Interviewer: The target is a bacterial acyltransferase: MHRVYLDTEGADGFIEIGERVYIGTACLLHGHKGLVIGADSLLAQNITITPYSHIFEDPDKPIIAQGGHTRMVTIGRDCYLGMSVTVLYSADIGDGAVIGSGAVVVKPVPPYSVAVGVPAKVIRSRGRQVGGPASREG

The starting minibinder is: MKKKKIELEIKGKKNSDYRATLELDEDDPKGKATGKKLDGSPLTEKQKKYVQRLAKNFHKGFFN

Predicted structure:
Amino acid sequence: MHRVYLDTEGADGFIEIGERVYIGTACLLHGHKGLVIGADSLLAQNITITPYSHIFEDPDKPIIAQGGHTRMVTIGRDCYLGMSVTVLYSADIGDGAVIGSGAVVVKPVPPYSVAVGVPAKVIRSRGRQVGGPASREG
Amino acid sequence: MKKKKIELEIKGKKNSDYRATLELDEDDPKGKATGKKLDGSPLTEKQKKYVQRLAKNFHKGFFN
């Protein structure tokens, strides 16, 4: 069963998904302050885009009583997110970015970057080249 | 594959949760979306438009 969860809860919540987007099964997509997925992007299965982080900085109050943060999250055009990627509300994914399977994206990923790991870190450009043939070797 | 089915579980503002089924047929580029609120009542016009737009946008993603 191909199932996708879309959470638009919140006063300003929405989820907009562009043309020619593929979203794999078991994705949990939250857009409490908005989520935009650009055209031609491919989200594999089990991807979570998280809406919210509780504030916990005051140790004299229960965390549930401290409120939280949420933001609009943008996933650009022509992105590839591998299976089981988590994108925090604090991160946008630039156009053409590739996110390795299992990565946890905590900061924005620049356009046309390949990022992997926990936390995700950019390890190279997505094959764009500047200068001669050797400028992007390995 | 000529046909795909996608189940959507959609949470909205308080008490506006609903489910939709997208039926994507390679020969129908708009796709077809149906759904109901959790209490069984019909989707609103905004909800219908939204899920129909999802069906159209996913159709090209699933079939090229």

Designer: All structures and outcomes here come from comparing computed predictions, not from measurements.

Interviewer: Evaluate K4→E/G12→A/N57→H: better binder, worse binder, or equivalent?

Designer: A better binder, as predicted, and it becomes the parent sequence. On the helix, H57 keeps asparagine's contacts with target residues I17 through R20 and adds a hydrogen bond to the backbone of target G18. E4 makes no lasting contact, and A12 only grazes the target. Elsewhere, binder N64 meets target R20, while binder R53 loses its salt bridge to target E16. The added hydrogen bond may help, but no mutation is isolated.

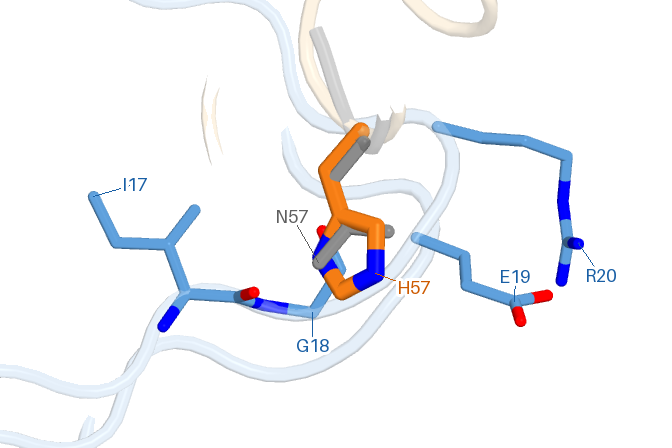
N57→H, with the old side chain gray, the new one orange, and target I17, G18, E19 and R20 blue. Each close-up shows one of several predicted models, with close polar atoms joined by dashes; the description keeps to bonds found in a majority of the models.

Interviewer: If K5→D/F62→E goes in, is the complex more or less stable?

Designer: Far less stable in the prediction, with no reliable placement. Binder K5 only brushes target H2, but F62 rests against target H2 and Y22. Replacing that aromatic ring with a charge plausibly spoils the packing.

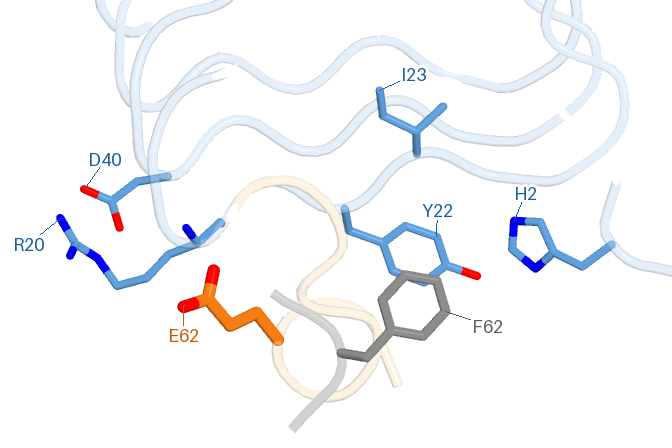
F62→E overlaid on the parent's pose, with target H2, R20, Y22, I23 and D40.

Interviewer: What happens to binding with E7→Q/L54→S?

Designer: It likely drops sharply, and the modelled arrangement is uncertain. Binder E7 lies against target M1 and R3, and L54 covers target I17. Glutamine removes a charge near that arginine, while serine offers little hydrophobic surface. Either could matter.

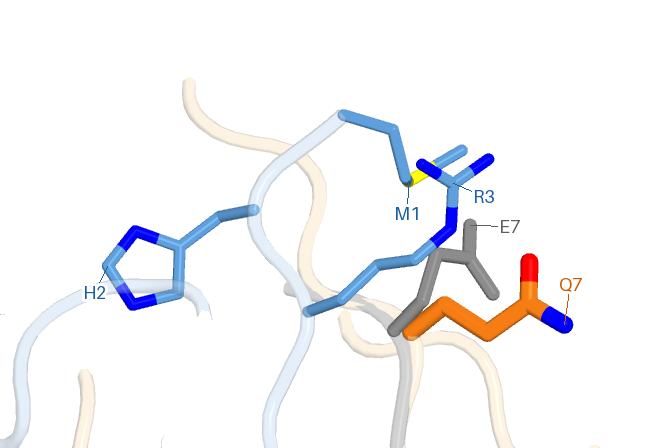
E7→Q beside target M1, H2 and R3.

Interviewer: Is K11→R/K13→M a better, worse or equivalent binder?

Designer: Predicted to be worse. R11 keeps the backbone pairing and forms a salt bridge with target E9. In the loop, M13 touches target E9 and G10, where lysine touches target A11. Binder R53 regains its salt bridge, and N64 leaves target R20. These mixed changes don't clearly explain the decline.

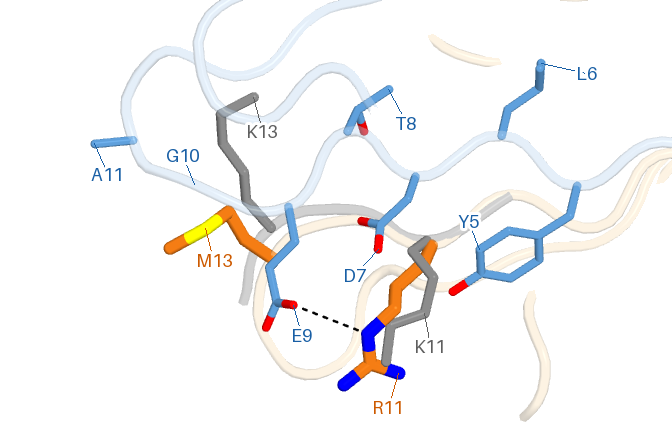
K11→R/K13→M along target residues Y5 through A11.

Interviewer: Does I6→Q/N64→D make the complex more or less stable?

Designer: Much less stable, by prediction, with no convincing fit. In the parent sequence, I6 on the first strand contacts target H2, and the terminal N64 contacts target R20. Losing isoleucine's branched, strand-favoring side chain may be the problem, though D64 could contribute.

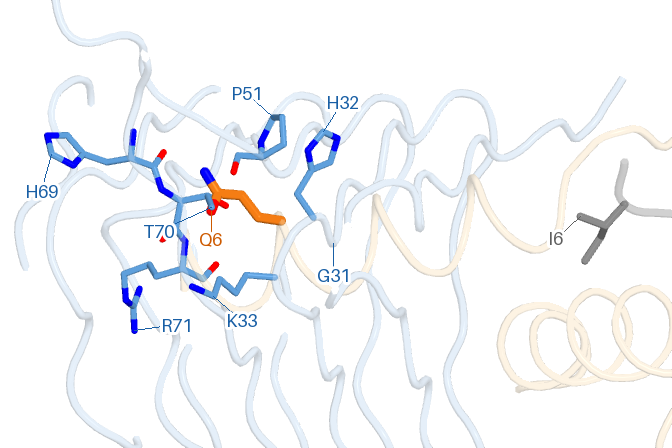
I6→Q superimposed on the parent's pose, with target residues including H32, K33 and H69.

Interviewer: Where does binding go with A12→L/K60→R?

Designer: Likely far down, as no dependable complex is predicted. Binder A12 skims target T8 and E9, while K60 leans on target R20. Leucine might crowd the loop, or arginine might sit poorly beside another arginine.

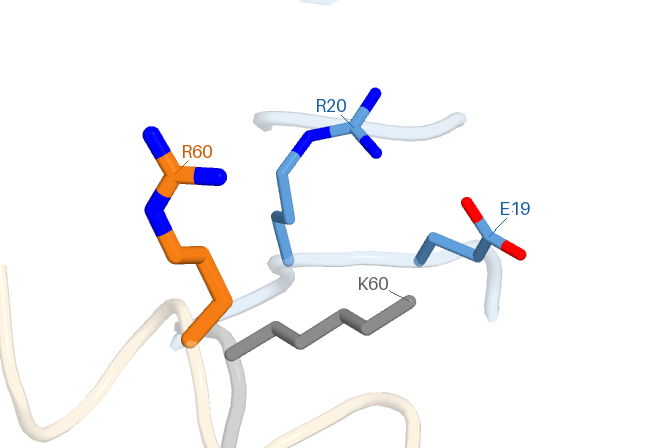
K60→R near target E19 and R20.

Interviewer: How do you rate I10→D/G61→I?

Designer: As a much worse predicted binder, without a settled position. Binder I10 meets target L6, a hydrophobic contact that aspartate suits poorly. G61 sits close to target R20, V21 and Y22, so the helix may lack room for isoleucine.

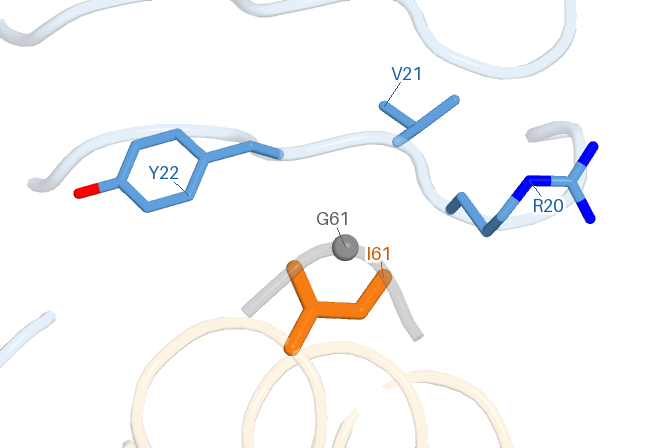
G61→I beside target R20, V21 and Y22.

Interviewer: With E7→K/K11→E, is the complex more or less stable?

Designer: The expectation is far less stable, with no trustworthy docking. Binder E7 neighbors target R3, and K11 neighbors target D7 and E9. Both reversals would bring like charges together, so repulsion is a reasonable inference.

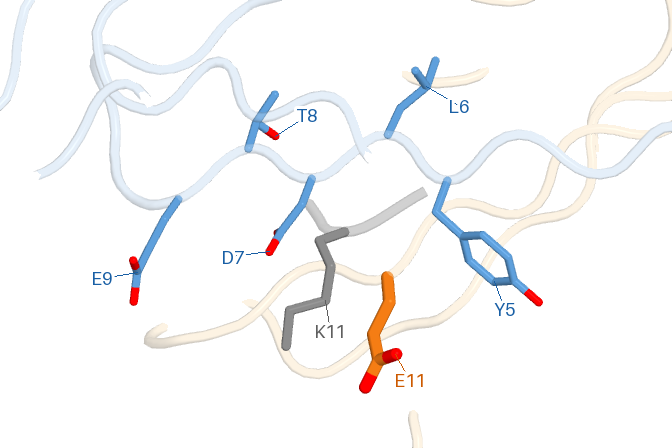
K11→E alongside target residues Y5 through E9.

Interviewer: What does K11→R/Y50→M do to binding?

Designer: Predicted binding falls steeply, and the placement is unresolved. Methionine cannot replace the hydrogen bond from binder Y50 to the backbone of target I15. R11 preserves strand pairing in the earlier candidate, which casts suspicion on M50, although neither mutation appears alone.

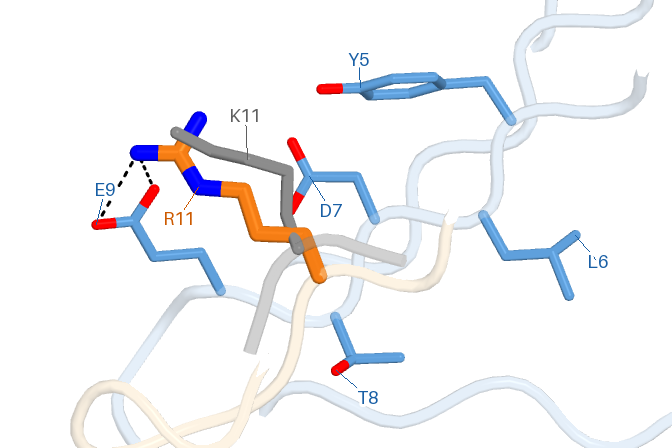
K11→R with target Y5, L6, D7, T8 and E9.

Interviewer: Evaluate K5→I/L8→A/N64→S: better, worse or equivalent?

Designer: Far worse, computationally, with no clear binding mode. K5 and L8 only graze target H2 and V4, respectively, and N64 touches target R20. Those contacts explain little. Perhaps L8 supports the binder's own fold.

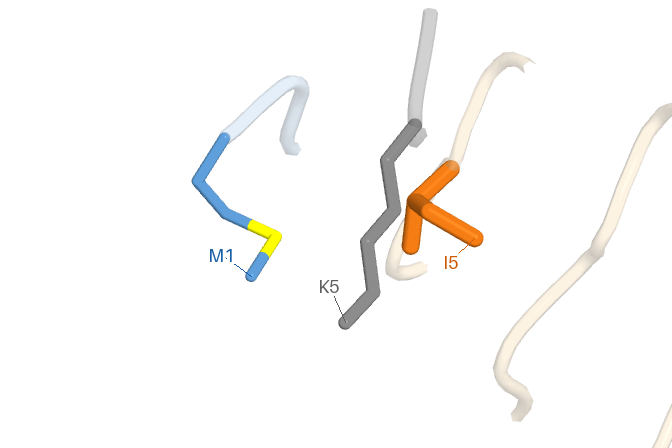
K5→I near target M1.

Interviewer: If the binder takes I6→N/L8→Q/H57→D, does stability rise or fall?

Designer: The complex is predicted to be far less stable, and its geometry is doubtful. Two hydrophobic strand residues near target H2 and V4 turn polar, and D57 would bring a negative charge toward target E19. Any of these could hurt.

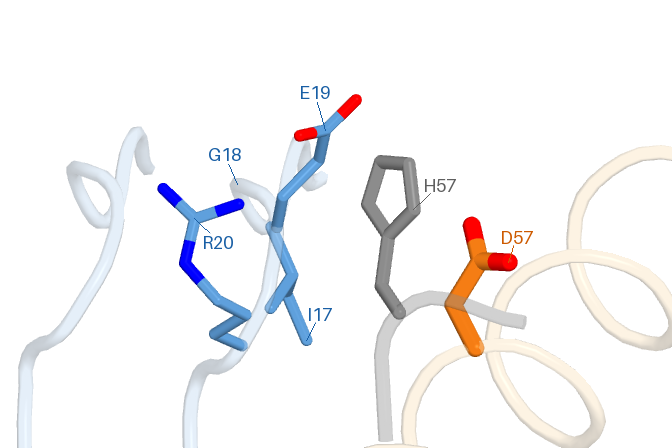
H57→D beside target I17, G18, E19 and R20.

Interviewer: What happens to binding in the E23→D/E45→K/F58→L candidate?

Designer: It is predicted to go up, making this the new parent sequence. F58 contacts target I17 and I23, whereas L58 nestles against target V21 and I23. Binder N64 loses its contact with target R20. Leucine may fit this hydrophobic patch better, but positions 23 and 45, which have no steady target contact, could act through the fold or overall charge.

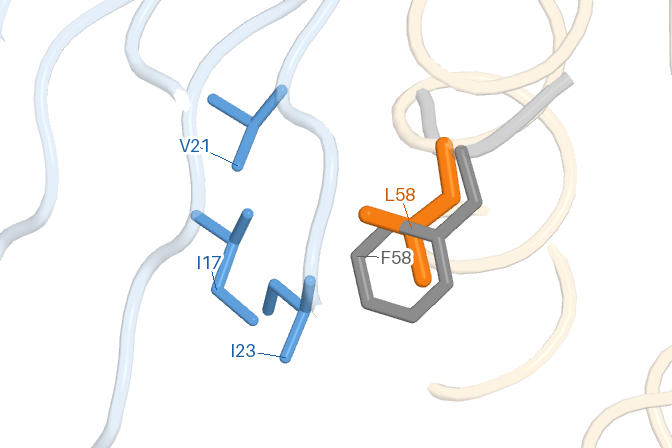
F58→L among target I17, V21 and I23.

Interviewer: Is L8→E/R53→K better, worse or about the same?

Designer: Much worse in the prediction, and the binder sits differently. E8 lacks leucine's light touch on target V4, and neither residue at 53 holds a contact. A charge at position 8 may disturb the binder's internal packing.

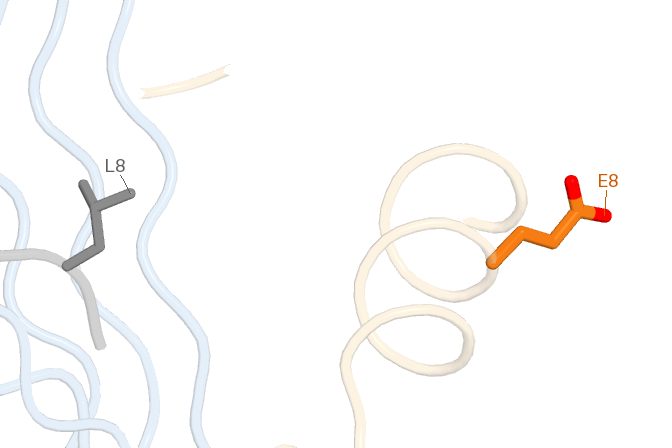
L8→E with the parent laid onto the new pose, and no target residue near enough to draw.

Interviewer: Is the complex more or less stable with I6→N/L8→M/N64→W?

Designer: Far less stable as modelled, again in a different pose. N6 loses the contact with target H2, while M8 reaches target M72 and W64 meets target Y22. These new contacts apparently don't make up for leaving the earlier arrangement.

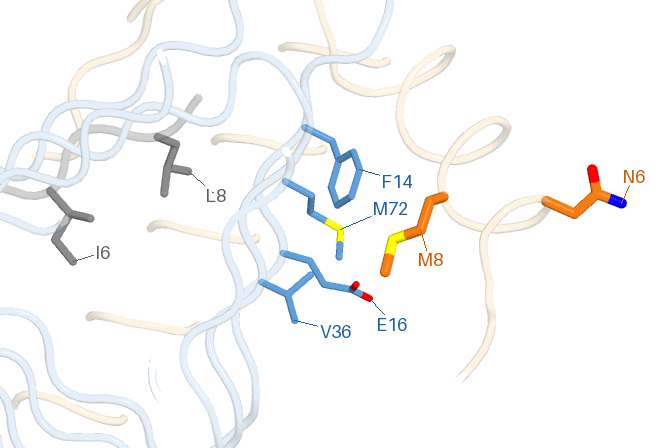
I6→N/L8→M with the parent laid onto the new pose, showing target F14, E16, V36 and M72.

Interviewer: How does binding respond to I6→L/K11→Y?

Designer: It likely weakens greatly, with no credible placement computed. Leucine changes the shape presented to target H2, and tyrosine removes the positive charge beside target D7. Either may unsettle the strand pairing.

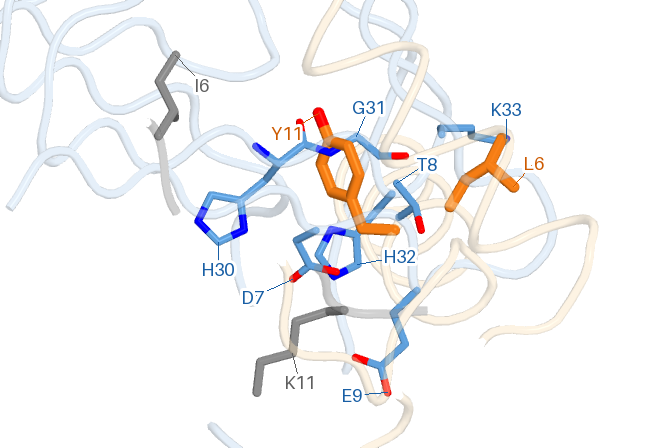
I6→L/K11→Y overlaid on the parent's pose, with target D7 through E9 and H30 through K33.

Interviewer: Evaluate K37→R/H59→V: better binder, worse binder, or equivalent?

Designer: A better predicted binder, so both mutations are kept. Neither position 37, on the third strand, nor 59, on the helix, steadily touches the target before or after. Binder K11 gains a backbone hydrogen bond with target E9, while K13 loses a hydrogen bond to target G13. The benefit may be indirect, and the contacts don't settle its cause.

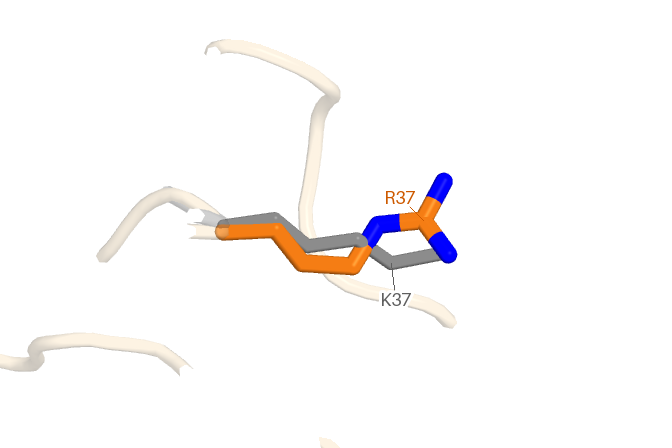
K37→R, with no target residue close enough to show.

Interviewer: Which candidate is best overall?

Designer: That last one, predicted to bind far better than the start. It carries K4→E/G12→A/E23→D/K37→R/E45→K/N57→H/F58→L/H59→V.

Its sequence is: MKKEKIELEIKAKKNSDYRATLDLDEDDPKGKATGKRLDGSPLTKKQKKYVQRLAKHLVKGFFN

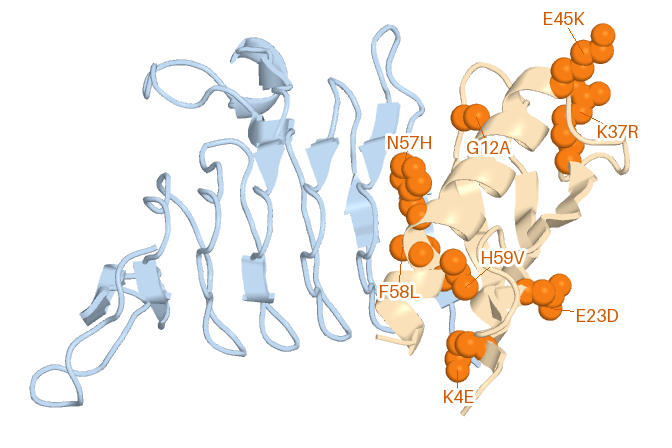
The final complex, with the target pale blue, the binder pale orange, and side chains that differ from the start as orange spheres.

Interviewer: What does this target want from a binder?

Designer: The predictions favor a strand and a helix working together. Binder E7, E9 and K11 pair through their backbones with the target stretch from H2 to E9. The preferred side chains are an acid at 7 near target R3, lysine at 11 near target D7 and E9, and isoleucines at 6 and 10 against target H2 and L6.

On the helix, they favor Y50 and H57 for hydrogen bonds to the target backbone, leucines at 54 and 58 over target I17, V21 and I23, and aromatic F62 against target H2 and Y22.

They disfavor reversing the strand's charges, making its hydrophobic residues or those of the helix polar, replacing binder L8, and adding bulk at 12 or 61. Every candidate combines mutations, so each preference for a single position remains an inference.